A phenylalanine on a helix of the ribonuclease P protein component marks the site addressed here, beside a stretch of β-sheet and among many arginines and lysines. The binder is a 68-residue miniprotein of three helices. All structures and effects described below are computed, with each design judged at its modelled interface, and none is measured.

Target sequence: MNASNPCRRFPRSARVRTRAQYTIVFDTARRTSDPLLSLHWRTGDTPPRLGMAVSRKVDTRAVGRNRIKRVLRDAMRHLLPELAGGDYVIVARSAAAKATNPQIRDAFLRLLHRAGALPLPAAAGTMPPARTVHPSSLSPTEPEL

Starting binder sequence: QNYSELEEEFFSILDFLIEEVDSPEIRREGRILLAIVEELVKKIDFKSEPSARSSFKSIFNFFWDFLQ

Modelled complex:
Amino acid sequence: MNASNPCRRFPRSARVRTRAQYTIVFDTARRTSDPLLSLHWRTGDTPPRLGMAVSRKVDTRAVGRNRIKRVLRDAMRHLLPELAGGDYVIVARSAAAKATNPQIRDAFLRLLHRAGALPLPAAAGTMPPARTVHPSSLSPTEPEL
Amino acid sequence: QNYSELEEEFFSILDFLIEEVDSPEIRREGRILLAIVEELVKKIDFKSEPSARSSFKSIFNFFWDFLQ
């Protein structure tokens, strides 16, 4: 058990406050998915809150399930300043057990972008792709425009 | 009809709730109940997606109260 987490982690009740937060899976909330994860998001005025479900069918070992949860929780924590408000529920799918930590993190990010929970990149008004060449290391730039 | 992705997500949620319970005894009882629910759900012929969602929500609410 990781000592940095157990002493300071939220009580179970603080993470899952109400029955209603988890029912978004069964409602018509926004749903996006890929082979590793499903994301359910109900927009709202509250700060982002995350529920995670990692079934024993994904990994029968508690350590394997906890790894997946930890990756998702850490990714969510880093994204909090940018995430739109409301309730998020992530459901891990069977393929997640074989996935690496970066693969799980990348899947989570893709789903958040597809759901519209993260802002788009800054507008590209100053550097259109047609003028930009592979910028750096070779500089045989192909100036266009 | 077969709503396998919704069913998969439903059972993942129930399993997660069991794992969050502090009492080893209630966790153990929850796993037994989950196995029973899995067998029962296999026998249900859901007529529509709204009907399946309503049934899963009802079972989820029962399970939530059980784990309190």
């Amino acid at each position: 058990m990781n000592a940095s987490n157990p002493c300071r982690r939220f009580p179970r009740s603080a993470r899952v406050r109400t029955r209603a937060q988890y029912t978004i899976v069964f409602d018509t909330a926004r749903r996006t998915s890929d082979p590793l994860l499903s994301l359910h998001w109900r927009t709202g005025d509250t700060p982002p809150r995350l529920g995670m479900a990692v079934s024993r069918k994904v990994d029968t070992r508690a350590v394997g399930r906890n790894r997946i949860k930890r990756v998702l929780r850490d990714a969510m924590r880093h994204l909090l300043p940018e995430l739109a408000g409301g309730d998020y529920v992530i459901v891990a799918r069977s393929a997640a057990a074989k996935a690496t930590n970066p693969q799980i993190r990348d899947a989570f990010l893709r789903l958040l972008h597809r759901a519209g929970a993260l802002p788009l990149p800054a507008a590209a008004g100053t550097m259109p792709p047609a003028r930009t060449v592979h910028p750096s290391s070779l500089s045989p730039t192909e100036p266009e425009l | 009809q077969n709503y396998s992705e919704l069913e998969e997500e439903f059972f993942s949620i129930l399993d997660f709730l069991i794992e969050e319970v502090d009492s080893p005894e209630i966790r153990r009882e929850g796993r037994i109940l989950l196995a029973i629910v899995e067998e029962l759900v296999k026998k249900i012929d859901f007529k529509s997606e709204p009907s399946a969602r309503s049934s899963f929500k009802s079972i989820f609410n029962f399970f939530w109260d059980f784990l309190q």

That phenylalanine, target F26, initially meets binder F10, F56 and F60. Binder helix 1 lies along the target's strands, helix 3 covers the target helix running from T18 to F26, and helix 2 reaches the target loop bearing R56 and K57. Each step modifies the running best and is compared with it, and replacements are carried forward only where stated.

Step 1 combines V21->W, at a binder loop position with no lasting target contact, and R31->V, which removes a helix 2 arginine lying against the like-charged target R56. Predicted affinity falls sharply. The variant cannot be placed reliably on the target, so any benefit of relieving the repulsion is hidden, and neither replacement can be blamed alone.

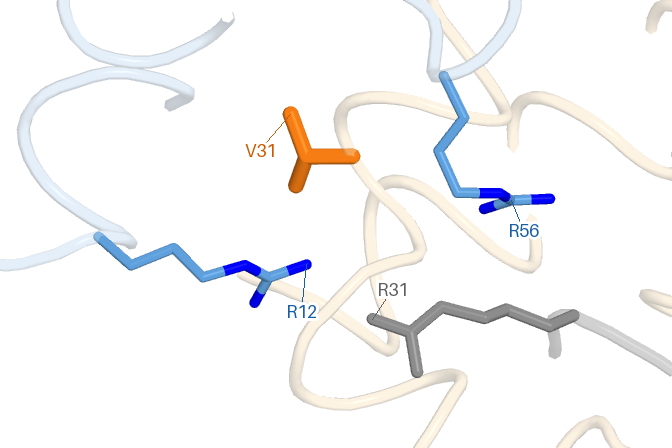
Binder R31->V overlaid on the earlier pose near target R12 and R56, with the old side chain gray, the new one orange and target residues blue. Each close-up shows one of several predicted models, with close polar atoms joined by dashes; the text follows the consensus of the predictions, so the two can differ.

Step 2 makes E8->Y and E9->L in helix 1. Binder E8 only grazes target R93 and S94, whereas E9 forms a salt bridge with target R31, hydrogen-bonds to S38 and H40, and rests on V91. The design ranks far worse, and no dependable binding mode emerges. The richer contacts of E9 make its loss the likelier cause.

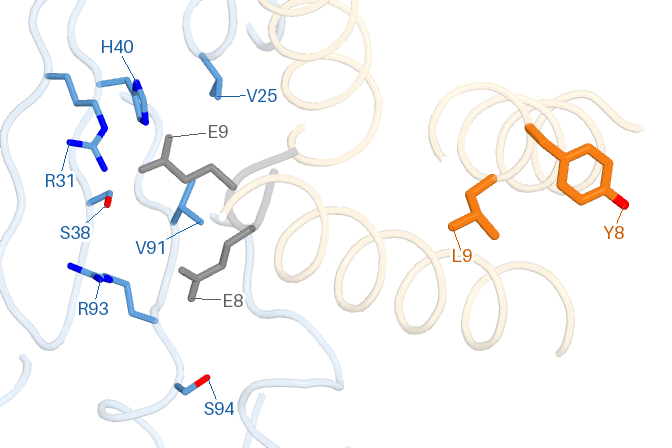
Binder E8->Y and E9->L overlaid on the earlier pose, with target R31, S38, H40, V91 and R93.

Step 3 applies E9->L alone, at the glutamate facing target R31, S38 and H40. This is predicted to destabilize the complex greatly. The pose is again uncertain, so this replacement suffices without E8->Y. Leucine can neither pair with arginine nor accept hydrogen bonds, which this patch of sheet appears to require.

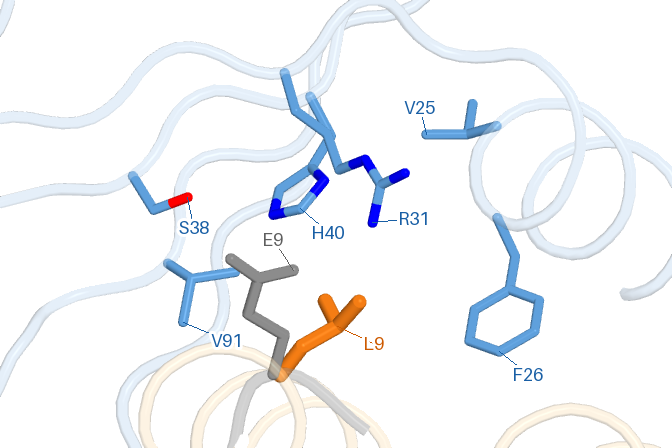
Binder E9->L with target R31, S38, H40 and V91.

In step 4, E9->K at the same site accompanies D15->M, whose aspartate lies against target S55 and R56 and hydrogen-bonds to the R56 backbone. Predicted affinity decreases steeply, leaving no trustworthy arrangement of the chains. Lysine would bring positive charge toward target R31 and methionine would forfeit the backbone bond, although their separate costs are unknown.

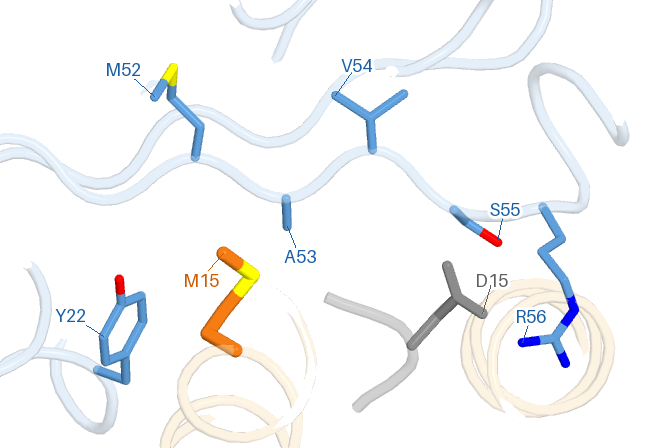
Binder D15->M overlaid on the earlier pose, with target V54, S55 and R56.

Step 5 pairs F10->W with V21->P. Binder F10 sits against target F26, while V21 has no regular partner. The variant ranks far lower and its position on the target is unresolved. An indole may be too bulky beside F26, or proline may distort the loop after helix 1.

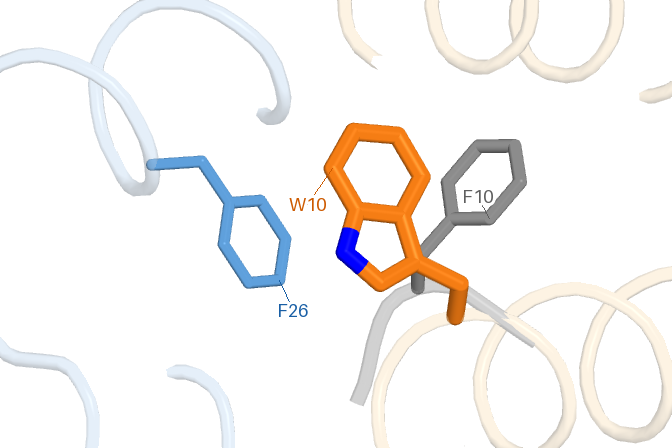
Binder F10->W beside target F26.

Step 6, E19->D, shortens a helix 1 glutamate that forms a salt bridge with target R65. Predicted affinity is essentially unchanged, and E19 stays. The aspartate makes the same bridge, suggesting that the flexible arginine accommodates either length of acid.

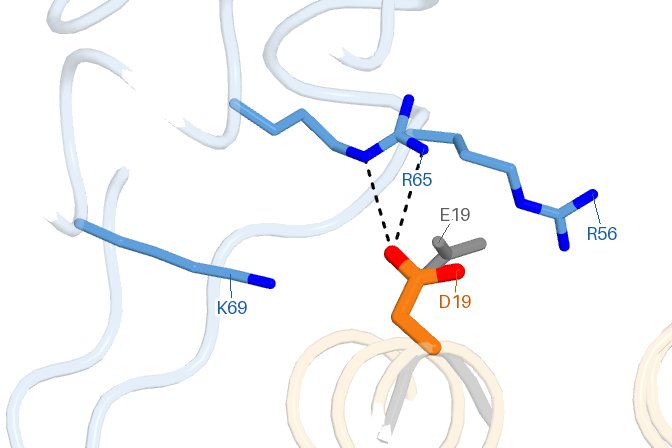
Binder E19->D with target R56, R65 and K69.

Step 7 introduces E20->I and E38->V. Binder E20 brushes target K69, and E38, in helix 2, is ion-paired with target K57. A large destabilization of the complex is predicted. No reliable contacts can be read, but both replacements take negative charge away from a basic surface and put β-branched side chains into helices, and either effect could contribute.

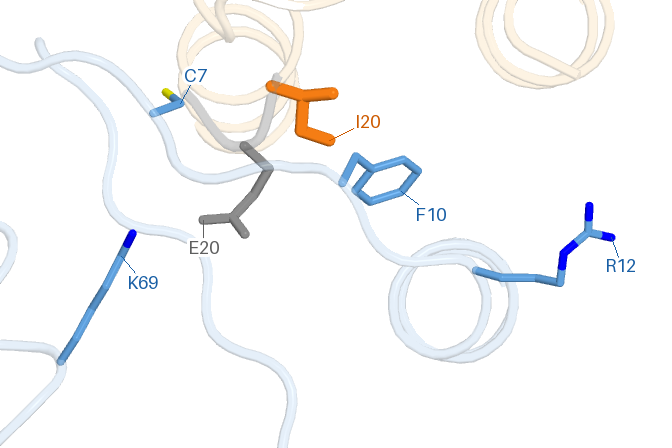
Binder E20->I with target F10, R12 and K69.

Step 8 makes D22->E at a binder loop position that has no persistent contact with the target. Predicted affinity rises, and E22 enters the running best. The longer side chain only skims target P11, so the contacts do not explain the gain.

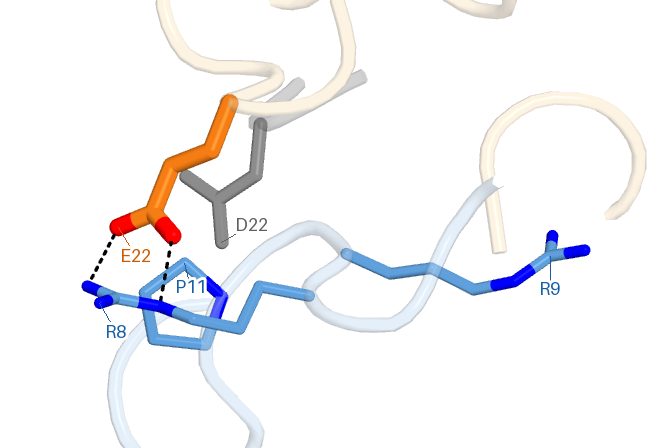
Binder D22->E near target R8, R9 and P11.

Step 9, W64->M, replaces a helix 3 tryptophan that lies against target F10, T18 and R19. The design ranks worse. Of these partners methionine keeps only R19, and elsewhere binder E8 loses its salt bridge to target R93 and binder N61 its hydrogen bond to target R19. In this background the smaller side chain seems to give up surface without compensation.

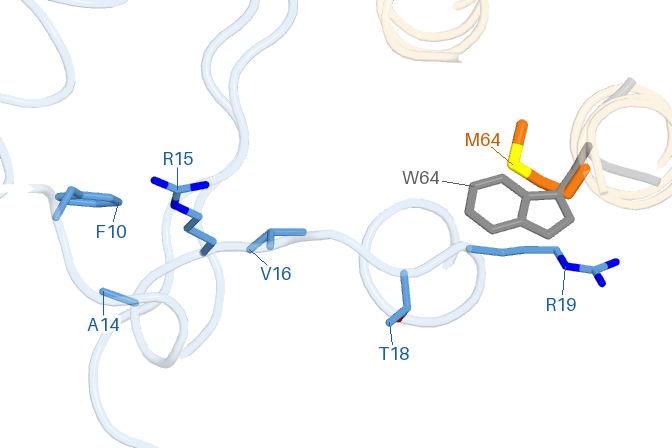
Binder W64->M with target F10, R15, T18 and R19.

In step 10, S23->D places an acid at another binder loop position lacking a steady partner. The ranking hardly moves, and S23 is retained. The aspartate finds no partner either, and the bridge from binder E19 to target R65 disappears. Extra negative charge apparently offers little on its own here.

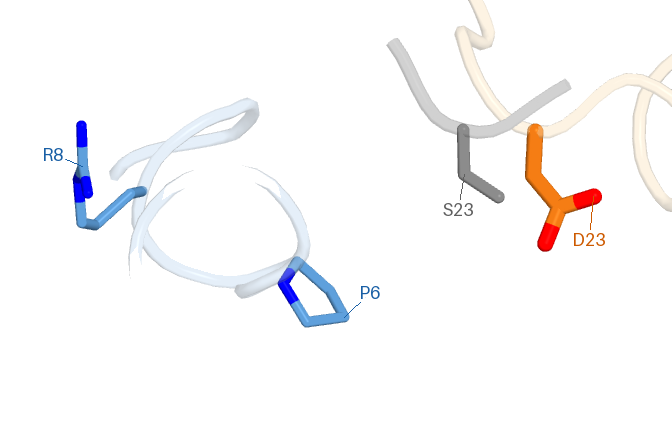
Binder S23->D near target P6 and R8.

Step 11 joins E38->P to F60->M. Binder E38 pairs with target K57, and F60 nestles among target R19, Y22, T23 and F26. Predicted affinity decreases. Proline makes no lasting contact and methionine only just reaches Y22 and T23; binder L6 and I13 now touch target F26, while binder W64 leaves target T18. Lost aromatic packing, the missing salt bridge and a proline within helix 2 are all plausible causes.

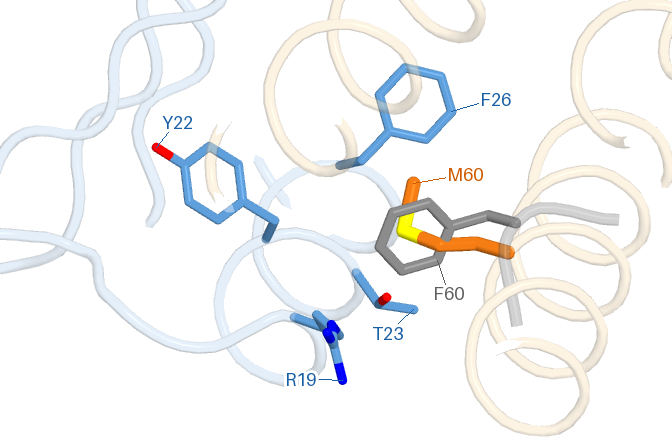
Binder F60->M with target R19, Y22, T23 and F26.

Step 12 makes L6->S, at a leucine lightly touching target V25, and L67->F, at one with no consistent target contact. The pair ranks far worse and yields no credible docking. Such sparse contacts do not account for the loss, which may instead reflect disturbed packing among the binder's own helices.

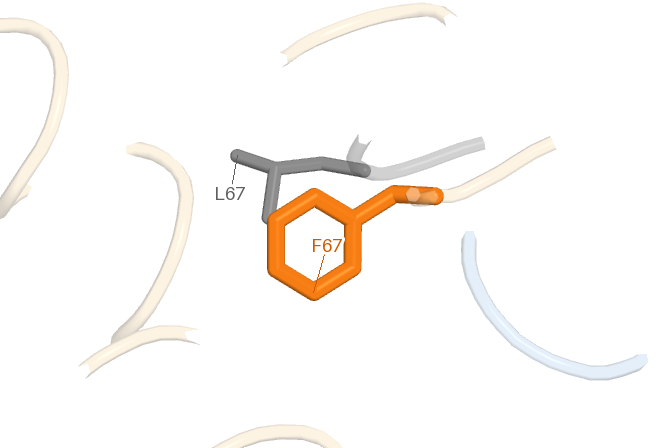
Binder L67->F, with no target residue near enough to be drawn.

Step 13 combines F10->V, at the binder ring adjoining target F26, with I26->W, at a helix 2 position without a stable target partner. Predicted affinity falls a long way, and the binding geometry is indeterminate. Valine may be too short to reach F26 and is a poor helix former, but the added tryptophan could equally disrupt the bundle.

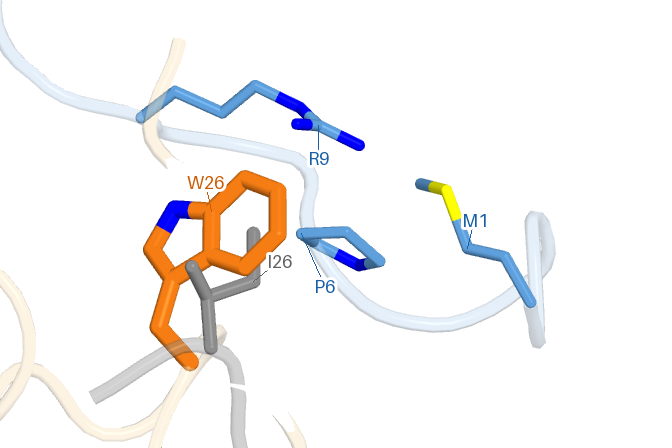
Binder I26->W overlaid on the earlier pose, near target M1, P6 and R9.

Step 14 reverses two binder charges with E25->K and R53->E. E25 has no regular target contact, while R53 hydrogen-bonds to the backbone of target V25 and sits near the like-charged target R31. The combination is predicted to destabilize the complex. Binder K25 remains unengaged and E53 leans on target F26. The pose shifts, bringing binder W64 against target R17 but breaking the bridges from binder E8 to target R93 and from binder K57 to target D27. These losses and the missing backbone bond may outweigh any relief of repulsion, though neither replacement is isolated.

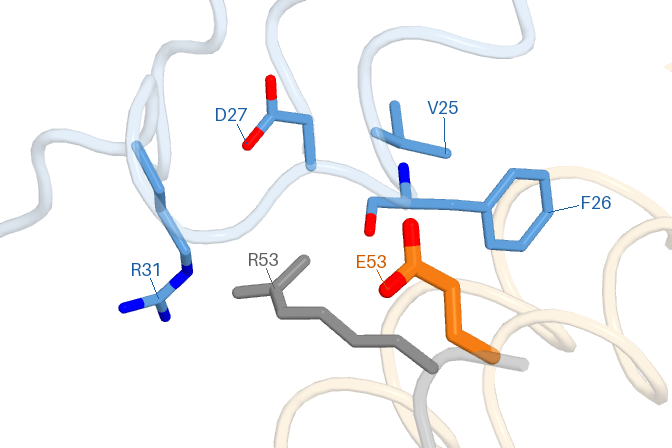
Binder R53->E with target V25, F26, D27 and R31.

Step 15, E5->D, shortens a helix 1 glutamate that bridges target R31 and R93 and hydrogen-bonds to S33. The variant ranks worse. Aspartate retains only the R93 bridge, and a new contact between binder R53 and target F26 does not make up the difference. This position seems to need the reach of glutamate as well as its charge.

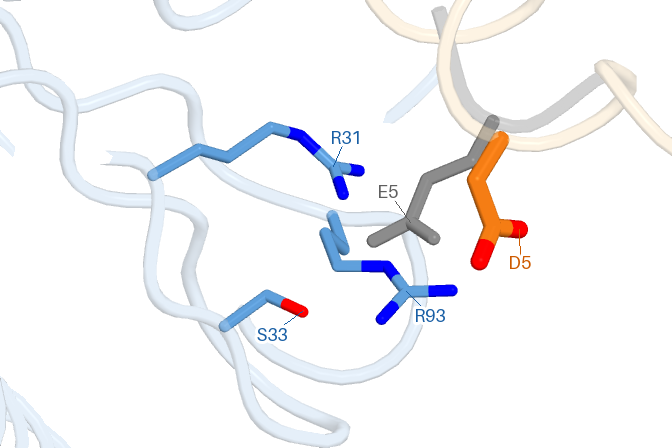
Binder E5->D with target R31, S33 and R93.

In step 16, F16->Y adds a hydroxyl to the binder ring seated against target Y22, M52, A53 and K69. Predicted affinity falls. Tyrosine keeps Y22 and A53 but loses M52 and K69, and binder E19 gives up a salt bridge to target R56. The largely nonpolar recess probably accommodates a polar group poorly.

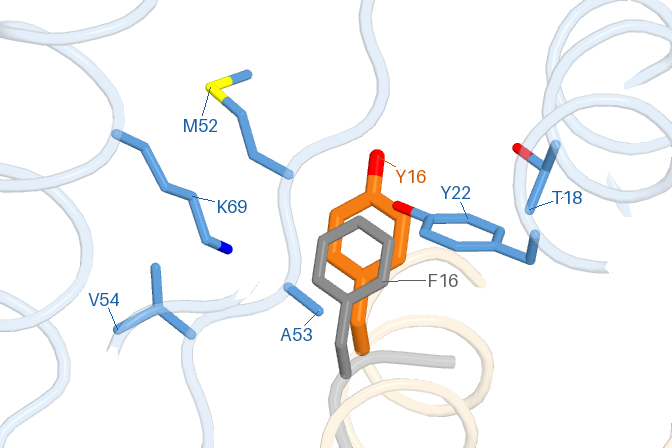
Binder F16->Y with target Y22, M52, A53 and K69.

Step 17 makes E9->D and F10->L. Binder E9 engages target R31, S38, H40 and V91, and its neighbour F10 contacts target F26. Predicted affinity increases, and both replacements join the running best. Aspartate preserves the salt bridge, the hydrogen bonds and the V91 contact, and leucine still meets F26. Binder L6 now settles against target V25 and F26, although the bridges from binder E5 to target R93 and from binder E19 to target R65 are lost. Smaller side chains of similar chemistry may let helix 1 fit more snugly, but the credit cannot be divided between them.

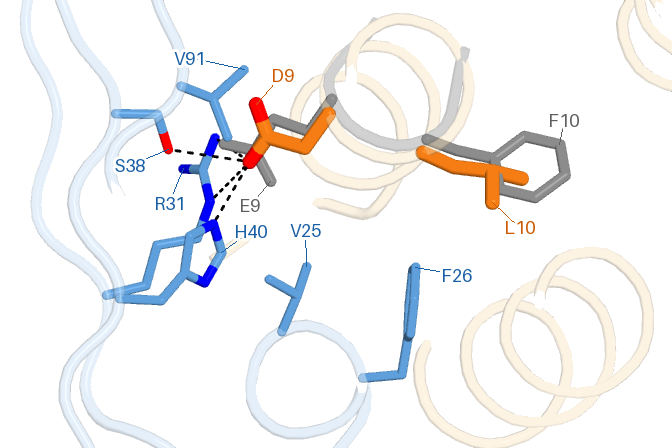
Binder E9->D and F10->L with target V25, F26, R31, S38, H40 and V91.

Step 18 repeats W64->M in this new background, where the tryptophan touches target R15, T18 and R19. The replacement is predicted to stabilize the complex and is carried forward. Methionine again contacts only R19, but now binder L17 gains packing against target T18 and binder F16 against target K69, while binder R53 loses its hydrogen bonds to the target backbone at V25 and F26. The contrast with step 9 suggests that, with D9 and L10 present, helix 1 can take over surface that the tryptophan vacates.

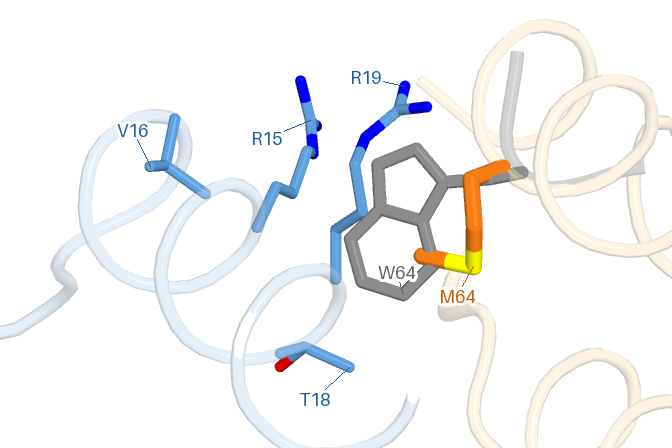
Binder W64->M with target R15, T18 and R19.

Step 19, F16->E, puts an acid in place of the ring that now rests on target M52, A53, V54 and K69. The design ranks worse. Glutamate still touches A53 and V54, hydrogen-bonds to the V54 backbone and pairs with K69, but it leaves M52 and the pose shifts. Binder E5 and D9 gain bridges to target R93 and binder L10 reaches target Y22, whereas binder I13 loses target A53 and V91 and binder E20 loses its own bridge to K69. As with tyrosine, added polarity seems a poor exchange for nonpolar packing here.

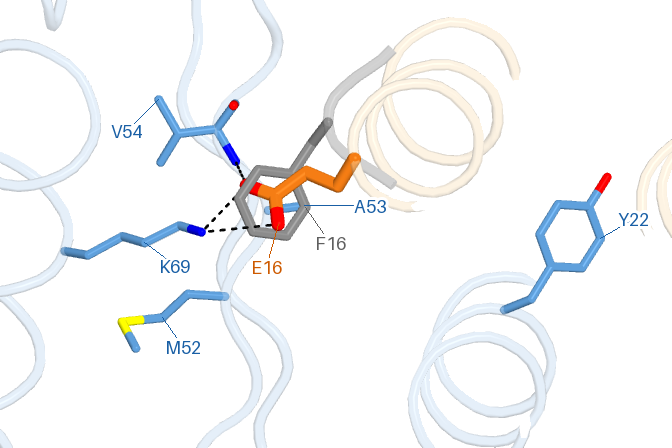
Binder F16->E with target Y22, M52, A53, V54 and K69.

The best design overall is that of step 18, carrying E9->D, F10->L, D22->E and W64->M. It ranks far better than the starting binder, and its interface is predicted with confidence.

Final binder sequence: QNYSELEEDLFSILDFLIEEVESPEIRREGRILLAIVEELVKKIDFKSEPSARSSFKSIFNFFMDFLQ

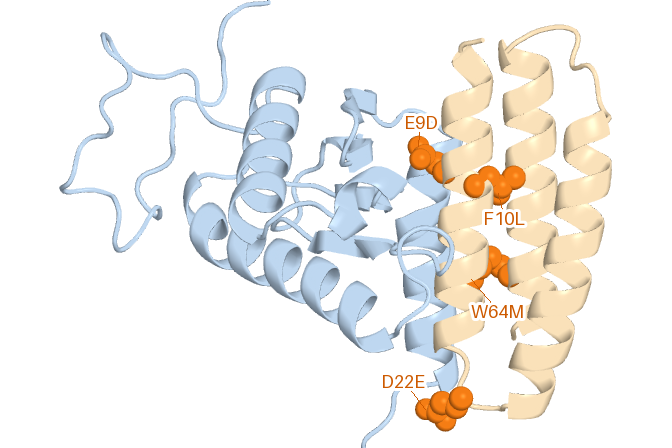
The final complex, with the target pale blue, the binder pale orange and the side chains that differ from the start as orange spheres.

The predictions favor a binder with a nonpolar centre and an acidic border. Binder L6, L10, F56 and F60 surround target F26, binder I13 and L17 cover target Y22 and its surroundings, and binder F16 lies on target M52, A53 and V54. Phenylalanine is preferred to tyrosine or glutamate at position 16, and is best kept at position 60, although the evidence there comes from a paired replacement. Leucine suits position 10 alongside D9, and methionine is favored over tryptophan at position 64 only once that pair is present.

Among the binder's polar positions, 9 calls for a carboxylate directed at target S38 and H40, 5 for a glutamate long enough to reach target R31 and S33, and 19 accepts either acid. Binder E8, D15, E20, E38, E49 and D65 meet further basic residues of the target, and binder K57 pairs with target D27. Glutamate is favored at loop position 22 for no evident contact reason. The predictions argue against removing the acid at position 9, shortening it at 5 or making 16 polar, and, less directly, against stripping other border acids or introducing prolines and bulky aromatics where they may disturb the helical bundle.